# Side-chain swaps in an antibody Fv directed at CueR

The target is the HTH-type transcriptional regulator CueR from Bacillus subtilis.

Target sequence: MVGRDIDGAETYRISELAALAGVTKRTVDYYTNLGLLTPARSCSNYRYYDENALKRLIFIVDCKKQRLALSDIKDRLENQFPSSAKLDDEIGNLALEIDHMNQNISGILHRFERLKPEDRDKLKSKLPPEKLAVFQSFMLLLS

Starting Fv, numbered sequentially along each chain: VH: QVQLVQSGAEVKKPGASVKVSCKASGYTFTSKLMHWVRQAPGQGLEWMGYIILDSDLAKYNEKFKGKATMTSDTSASTAYMELSSLRSDDTAVYYCARMAPRARKSDYWGQGTTVTVSS VL: DIVMTQSPSTLSASVGDRVTITCKASQSIDKYLAWYQQKPGKAPKLLISDASTLKSGVPSRFSGSGSGTEFTLTISSLQPDDFATYFCQQLHLVPFTFGQGTKLEIK

Structure prediction before any mutation:
Amino acid sequence: MVGRDIDGAETYRISELAALAGVTKRTVDYYTNLGLLTPARSCSNYRYYDENALKRLIFIVDCKKQRLALSDIKDRLENQFPSSAKLDDEIGNLALEIDHMNQNISGILHRFERLKPEDRDKLKSKLPPEKLAVFQSFMLLLS
Amino acid sequence: QVQLVQSGAEVKKPGASVKVSCKASGYTFTSKLMHWVRQAPGQGLEWMGYIILDSDLAKYNEKFKGKATMTSDTSASTAYMELSSLRSDDTAVYYCARMAPRARKSDYWGQGTTVTVSS
Amino acid sequence: DIVMTQSPSTLSASVGDRVTITCKASQSIDKYLAWYQQKPGKAPKLLISDASTLKSGVPSRFSGSGSGTEFTLTISSLQPDDFATYFCQQLHLVPFTFGQGTKLEIK
Repeated sequence: MVGRDIDGAETYRISELAALAGVTKRTVDYYTNLGLLTPARSCSNYRYYDENALKRLIFIVDCKKQRLALSDIKDRLENQFPSSAKLDDEIGNLALEIDHMNQNISGILHRFERLKPEDRDKLKSKLPPEKLAVFQSFMLLLS
Repeated sequence: QVQLVQSGAEVKKPGASVKVSCKASGYTFTSKLMHWVRQAPGQGLEWMGYIILDSDLAKYNEKFKGKATMTSDTSASTAYMELSSLRSDDTAVYYCARMAPRARKSDYWGQGTTVTVSS
Repeated sequence: DIVMTQSPSTLSASVGDRVTITCKASQSIDKYLAWYQQKPGKAPKLLISDASTLKSGVPSRFSGSGSGTEFTLTISSLQPDDFATYFCQQLHLVPFTFGQGTKLEIK
């Protein structure tokens, strides 16, 4: 059997994360609900955490020992250990916005394609050039 | 075949420092955690802490905070532990051990490094 | 810190004997206990994880049981190779403390 790692050796269940950080599972839940920890995706009902989550949790625990306020901890975390899941969420949100824009553009193109050529030319003459430049610039950025 | 090979024995004077190395082979170095454990002469085993090997972030037993510093060099697949301000009661064998956190075990151990502190 | 207390501290036995070593935790550690064997001048060797799971290659005469606060290591028929010191370790919560050890000696 060729060496695939099928046990997810780089991931932790909540109890394993809690054990390694010296906290309760309830504390891990608390920081997760606050957005300070982000679980990795799983195809099961169980939450799994990655190595970055362990690093963040150790850092949070150390900061709490220093009596830092939660807002200070949040700022230090994002500077020290940026969450890849937070970046993935922001990319996902932008992709959804692009998808909605694409649906709108597709509807407009469908109506534009049903116009006679002379009516298409009338519509083109009413379009502000700056709006066309915005669309062109956006498409170049994505290419 | 997983293997952990530690640096050789050290004899130091009080006040000096020492850096013990632990070179790993036979697995992806950063895929597991690394424990450090000490054993003073004629004594039991004492957990010192673990390091996350893609960073210098470590969880220390509070007893050894300020005494021990755990680091790593991922390009050399090597973990390090430095002991500072050595005293005679730091005389011990120091082990590295690979941690399998899901199974909660130290499944492979280095051969140990004897550190002797004497004037 | 979770204190792990082994008993007995020293055990004298003969080849062929059945021996039992006990490890007691100061609070519940669920099943998260490991057993190690150590011979003089050698690193510890993992025998059992999760209280009862035998490591591959460890002889079947070794067995572990228990959960919560009380755990046992049993050797069903001692062999000459089994005379060593045995340690338990809890892996429920950092710091991952060890028991003080049980020295198994030839009678």

All structures and binding effects described here are computed predictions, not experimental findings.

## Variant 1: heavy p.Lys105Arg

Heavy Lys105, in CDR-H3, has no stable contact with the target. With arginine there, predicted affinity matches that of the starting design, which remains the running best. The arginine also finds no partner, so exchanging one free positive side chain for another probably matters little.

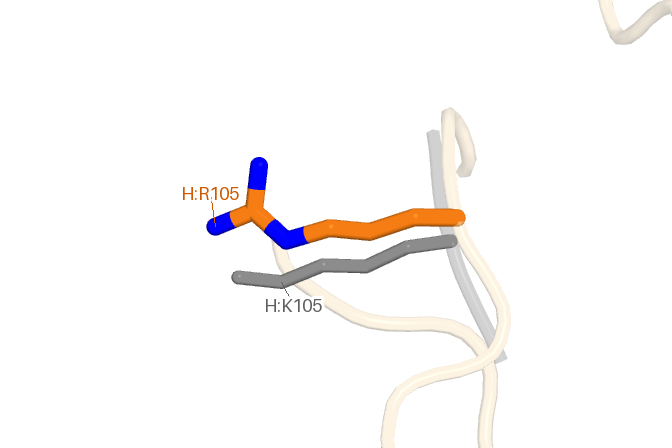
Heavy p.Lys105Arg, with the old side chain in gray and the new in orange; target residues, blue in the close-ups, are too distant to appear here. Throughout, dashed lines are the polar contacts of just the one model drawn; the text counts only contacts that most of the models share.

## Variant 2: light p.Phe96Leu

Light Phe96, in CDR-L3, rests against target Ala19 and Leu20. Modelling places the leucine variant far below the running best. No reliable binding arrangement emerges, so its contacts cannot be described. The broad aromatic ring probably anchors this hydrophobic patch in a way the smaller leucine cannot.

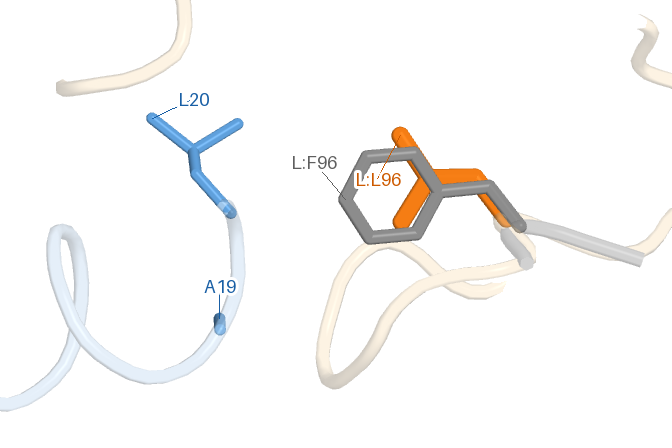
Light p.Phe96Leu with target Ala19 and Leu20.

## Variant 3: heavy p.Arg102Gln

Heavy Arg102, in CDR-H3, hydrogen-bonds to target Thr11 and lies against Glu16 and Tyr48. The predicted affinity conferred by glutamine trails that of the running best. Glutamine keeps the Thr11 bonds and Glu16 contact but misses Tyr48, and heavy Asp54 loses its salt bridge to target Lys55. These losses may add up, though none is clearly responsible.

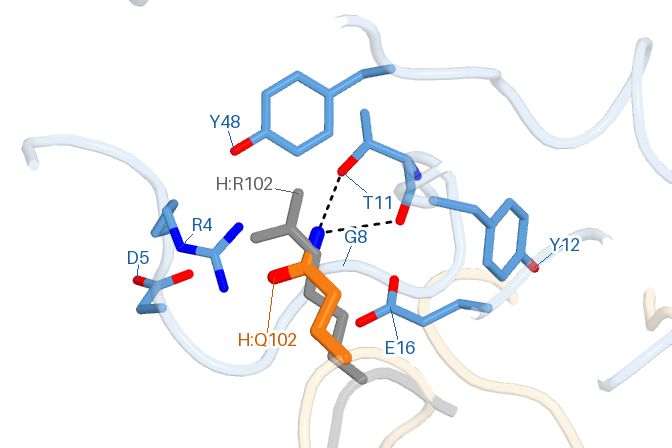
Heavy p.Arg102Gln with target residues including Thr11, Glu16 and Tyr48.

## Variant 4: heavy p.Pro101Leu

Heavy Pro101, in CDR-H3, touches target Tyr12. With leucine, predicted affinity increases, and this variant becomes the running best. Leucine retains Tyr12 and also reaches target Glu16 and Leu20. The longer nonpolar side chain probably covers more of the helix face, outweighing the loss of hydrogen bonds between heavy Arg104 and target Ser15.

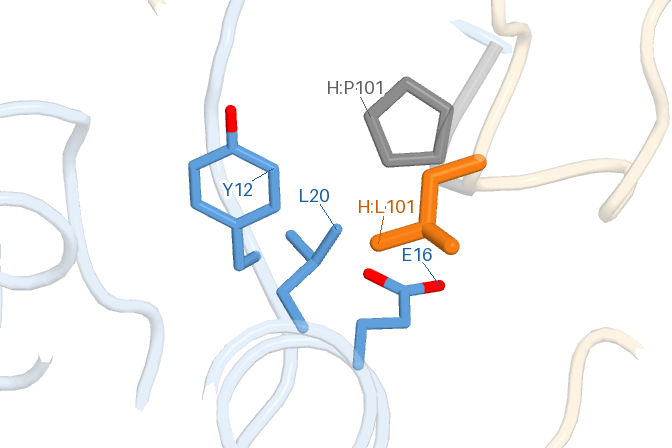
Heavy p.Pro101Leu with target Tyr12, Glu16 and Leu20.

## Variant 5: heavy p.Lys105Arg

With heavy Leu101 in place, heavy Lys105 still lacks a lasting target contact. The prediction puts the arginine variant level with the running best, and lysine stays. Arginine now touches target Met1, but a contact with a potentially mobile chain end may be worth little.

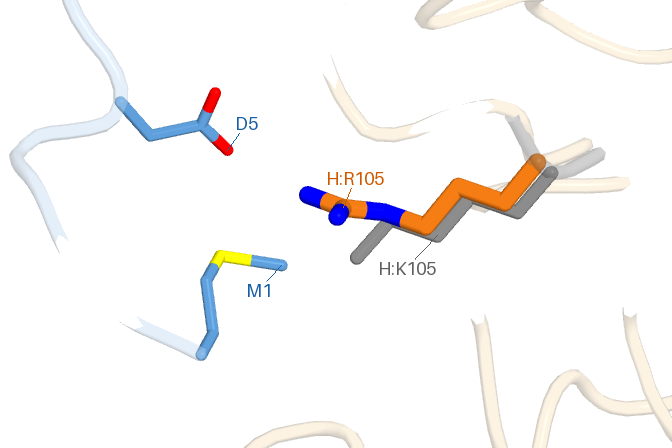
Heavy p.Lys105Arg with target Met1 and Asp5.

## Variant 6: light p.Leu93Met

Light Leu93, in CDR-L3, sits against target Gly22. The modelled affinity with methionine is about equal to that of the running best, which stands. Methionine meets the same glycine, suggesting that either nonpolar side chain can cover this loop.

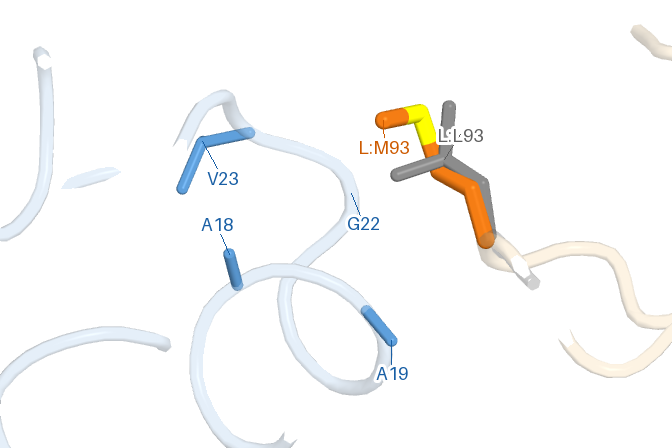
Light p.Leu93Met with target Ala18, Ala19, Gly22 and Val23.

## Variant 7: heavy p.Ser31Arg

Heavy Ser31, in CDR-H1, contacts target Gly8. With arginine, predicted affinity rises slightly, and the swap joins heavy p.Pro101Leu in the running best. Arginine lies along target Gly8 and Ala9 and forms a salt bridge with Glu51. Its reach and charge probably suit this acidic region, while packing lost by heavy Tyr50 and Ile52 may limit the gain.

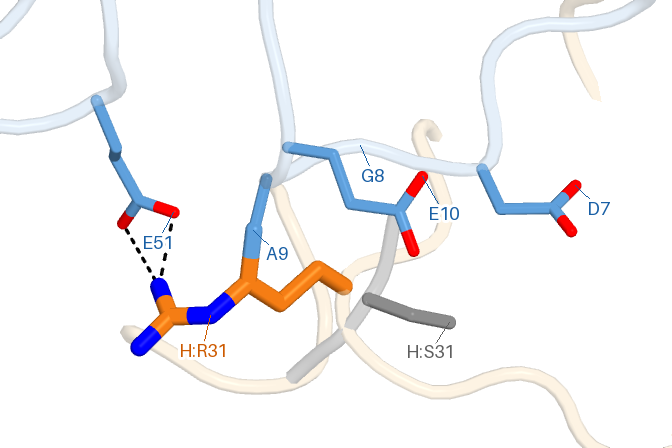
Heavy p.Ser31Arg with target residues including Gly8, Ala9 and Glu51.

## Variant 8: heavy p.Lys105Arg

In the design carrying heavy Arg31 and Leu101, heavy Lys105 remains unengaged. Modelling places the arginine variant below the running best. Arginine forms salt bridges with target Asp5 and Glu10, but the binder shifts and heavy Leu101 leaves target Tyr12, among other changes. Because the same swap is neutral in earlier backgrounds, the cost may lie in this rearrangement.

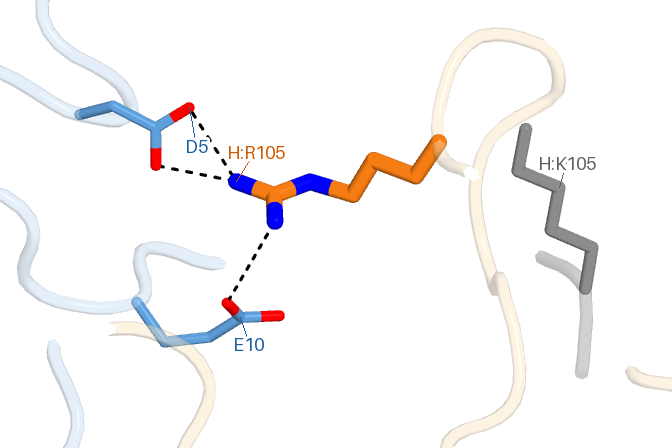
Heavy p.Lys105Arg with target Asp5 and Glu10, the previous binder superposed on the new pose.

## Variant 9: heavy p.Met99Tyr

Heavy Met99, in CDR-H3, touches target Leu20 in the starting design but has no consistent contact in the running best. The expected affinity with tyrosine roughly equals that of the running best, so methionine stays. The ring only grazes Leu20 and probably buries little extra surface.

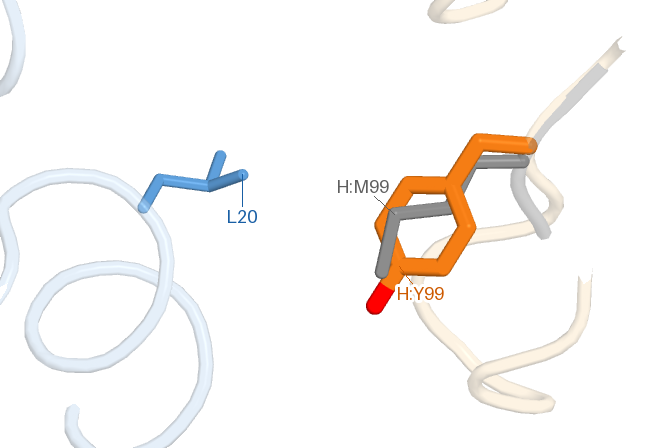
Heavy p.Met99Tyr with target Leu20.

## Variant 10: heavy p.Arg102Ser

Heavy Arg102 now forms a salt bridge with target Glu16 while lying against the like-charged target Arg13. With serine, predicted affinity matches the running best, and the swap is not kept. Serine hydrogen-bonds to Glu16 as the binder repositions. Relief of repulsion may offset the lost salt bridge, a trade apparently unavailable to glutamine in the starting design.

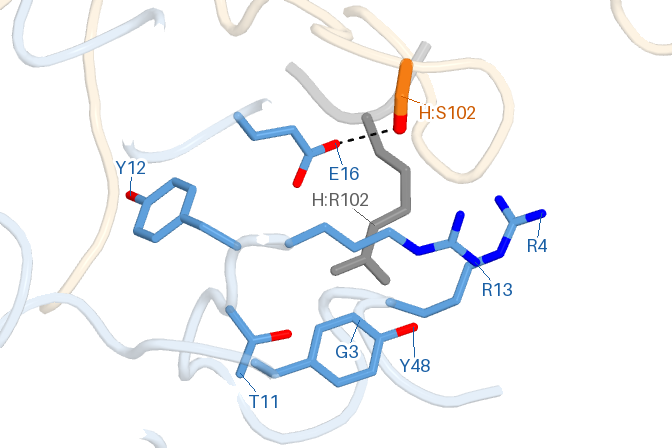
Heavy p.Arg102Ser with target residues including Thr11, Arg13 and Glu16.

## Variant 11: heavy p.Lys32Ala

Heavy Lys32, in CDR-H1, has no persistent target partner. The calculation puts the alanine variant level with the running best, which is retained. Alanine makes no stable contact either, suggesting that this side chain contributes little in the current pose.

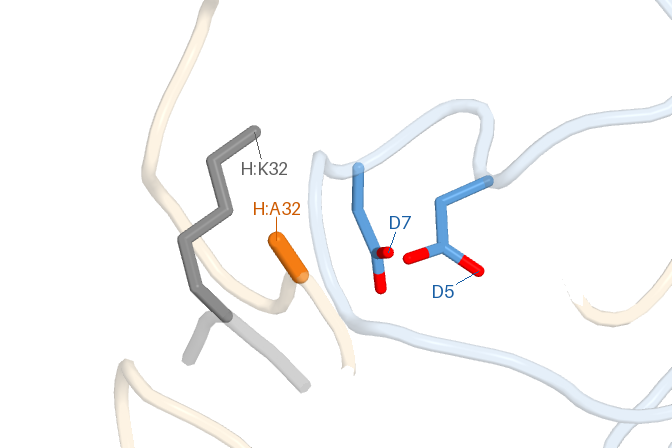
Heavy p.Lys32Ala with target Asp5 and Asp7.

## Variant 12: heavy p.Met99Lys

Heavy Met99, still without a firm contact, is swapped for lysine. The predicted affinity about equals that of the running best, and methionine again stays. Lysine does not engage the target, although the binder moves. Heavy Lys32 gains a salt bridge to target Glu51 and heavy Glu62 loses one to target Lys65, changes that may cancel.

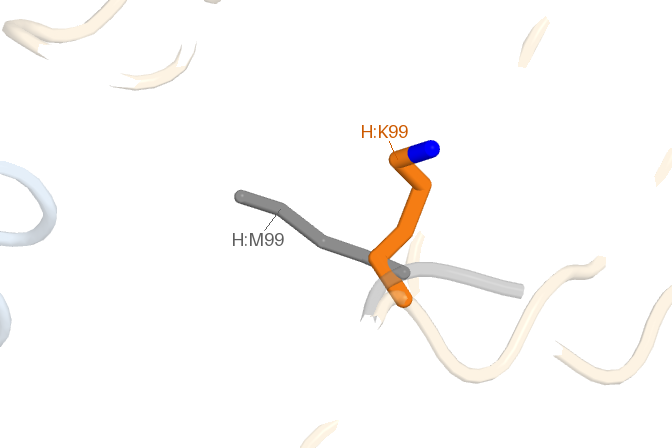
Heavy p.Met99Lys, with no target residue near enough to show.

## Variant 13: light p.Thr53Tyr

Light Thr53, in CDR-L2, makes no regular contact with the target. Modelling places the tyrosine variant alongside the running best, and it is not adopted. Even the larger ring finds no stable partner, probably because this position lies outside the binding surface.

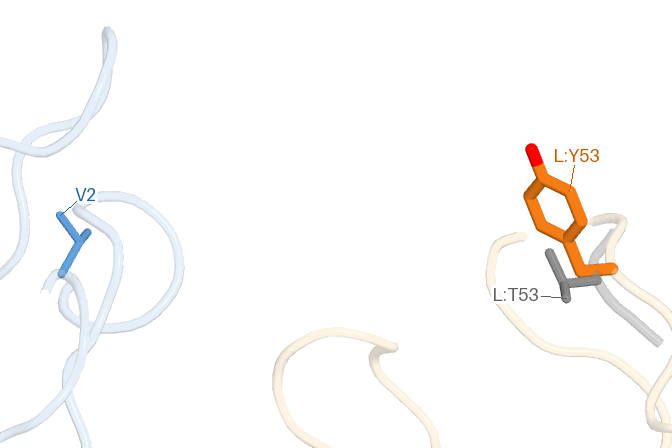
Light p.Thr53Tyr with target Val2.

## Variant 14: heavy p.Arg104Thr

Heavy Arg104, in CDR-H3, hydrogen-bonds to the backbone of target Ser15 in the running best. The predicted affinity conferred by threonine exceeds that of the running best, and the swap is carried forward. Threonine itself has no lasting contact, but the binder settles differently: heavy Leu33 gains target Tyr12 and Leu54, and heavy Tyr50 regains target Ile58, while some other contacts lapse. Removing the long, charged side chain may let the hydrophobic surfaces fit together better.

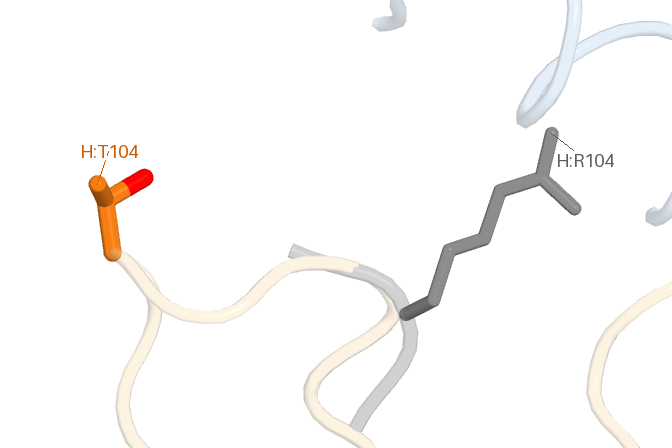
Heavy p.Arg104Thr, with the previous binder superposed on the new pose and no target residue in range.

## Variant 15: heavy p.Leu57Glu

Heavy Leu57, in CDR-H2, leans on target Lys55 and Ile58. With glutamate, predicted affinity decreases relative to the running best. Glutamate gives up this packing and sits near target Asp62. Lost nonpolar contact and repulsion between the acidic groups are both plausible causes.

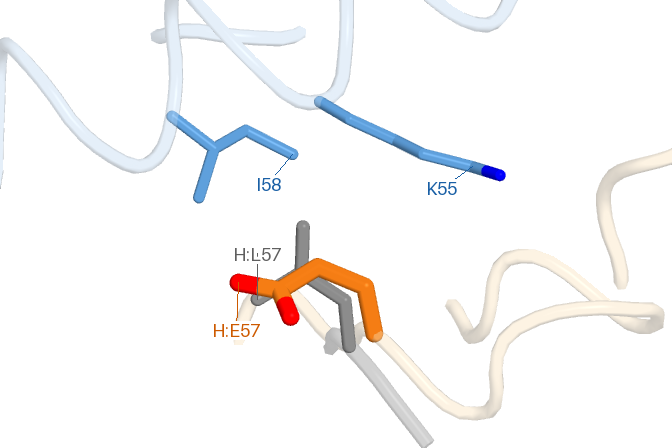
Heavy p.Leu57Glu with target Lys55 and Ile58.

## Variant 16: heavy p.Thr30Asp

Heavy Thr30, in CDR-H1, hydrogen-bonds to the backbone of target Gly8. The prediction places the aspartate variant level with the running best, so threonine stays. Aspartate merely brushes Gly8, which suggests that this peripheral hydrogen bond is dispensable.

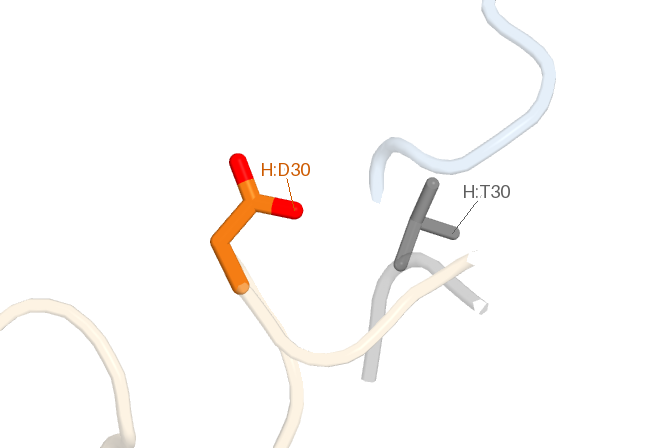
Heavy p.Thr30Asp, with the previous binder overlaid on the new pose and no target residue close enough to draw.

## Variant 17: heavy p.Leu57Ile

Heavy Leu57, in contact with target Lys55 and Ile58, is swapped for its isomer. The modelled affinity with isoleucine roughly equals that of the running best, and leucine is retained. Isoleucine preserves those contacts and adds target Phe81, while heavy Asp54 loses its salt bridge to Lys55. Taken with the glutamate variant, this suggests that nonpolar character matters more here than branching.

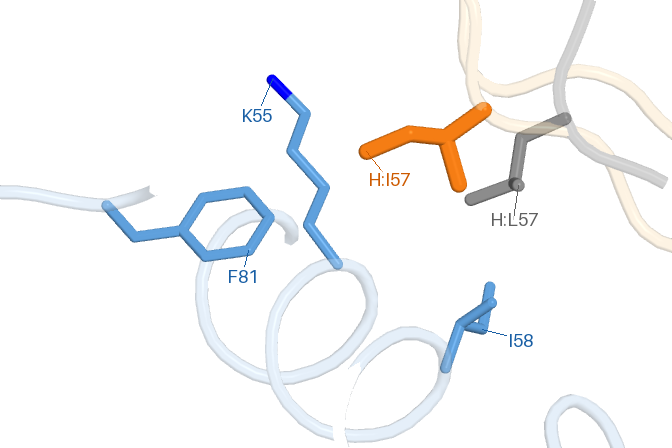
Heavy p.Leu57Ile with target Lys55, Ile58 and Phe81.

## Variant 18: heavy p.Tyr50Met

Heavy Tyr50, in CDR-H2, hydrogen-bonds to the backbone of target Leu20 and presses against Leu20 and Ile58. With methionine, predicted affinity falls relative to the running best. Only the packing against Leu20 survives. Tyrosine probably suits the site because its ring spans neighboring helices while its hydroxyl makes a bond that methionine cannot replace.

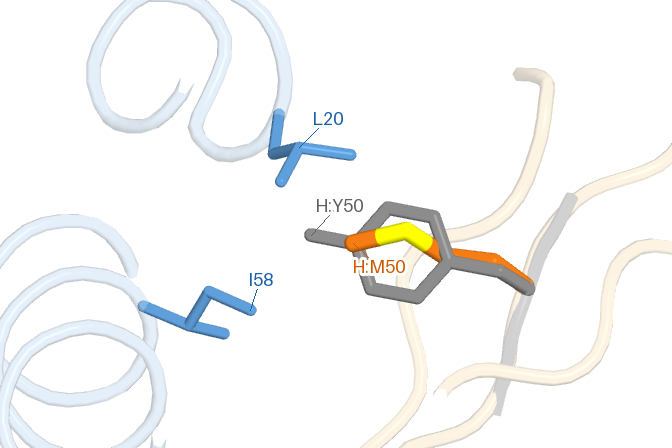
Heavy p.Tyr50Met with target Leu20 and Ile58, the previous binder superposed on the new pose.

## Variant 19: heavy p.Lys105His

Heavy Lys105 now forms a salt bridge with target Glu10. Modelling puts the histidine variant level with the running best, which stands. Histidine holds no stable target contact. The bridge may be expendable because other basic residues of the heavy chain also face Glu10.

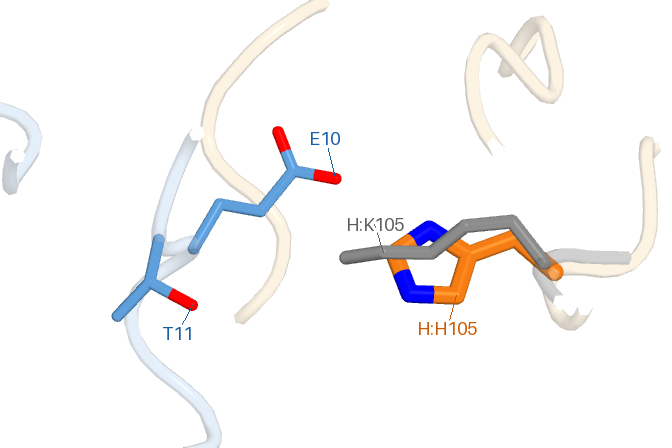
Heavy p.Lys105His with target Glu10 and Thr11.

## Heavy p.Ser31Arg + p.Pro101Leu + p.Arg104Thr

The overall best design carries these three swaps. Its predicted binding is far better than that of the starting design, and its interface is modelled with confidence.

Final sequence: VH: QVQLVQSGAEVKKPGASVKVSCKASGYTFTRKLMHWVRQAPGQGLEWMGYIILDSDLAKYNEKFKGKATMTSDTSASTAYMELSSLRSDDTAVYYCARMALRATKSDYWGQGTTVTVSS VL: DIVMTQSPSTLSASVGDRVTITCKASQSIDKYLAWYQQKPGKAPKLLISDASTLKSGVPSRFSGSGSGTEFTLTISSLQPDDFATYFCQQLHLVPFTFGQGTKLEIK

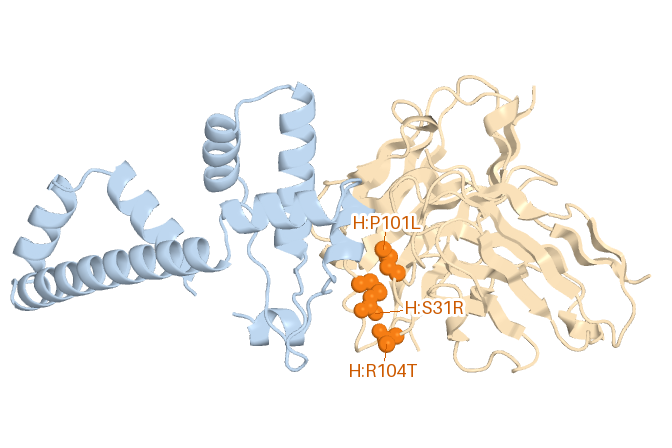
The whole final complex, with the target in pale blue, the binder in pale orange and the side chains that differ from the start as orange spheres.

## What CueR wants from a binder

The predictions favor hydrophobic coverage of target Ala19 and Leu20, extending to Leu54 and Ile58. Light Phe96 and heavy Tyr50 appear central, the first for its aromatic bulk and the second for both its ring and its hydroxyl. Leucine is preferred over proline at heavy 101, and either leucine or isoleucine serves at heavy 57. Heavy Leu33, heavy Ile52 and light Val94 also cover this surface, though no variant tests them.

Around this core, the predictions slightly favor arginine at heavy 31, which pairs with target Glu51 at first and with Glu10 in the final model. They favor threonine over arginine at heavy 104, apparently through the fit of the whole binder. The swaps tried at heavy 30, 32 and 99 and at light 53 and 93 make little predicted difference.

The models argue against replacing light Phe96 with leucine or heavy Tyr50 with methionine, and against an acidic side chain at heavy 57, near target Asp62. Glutamine at heavy 102 is also disfavored, although serine is tolerated in a later background. Added salt bridges alone are a poor guide: arginine at heavy 105 never improves predicted affinity, and lowers it in the background where it forms them and the binder shifts.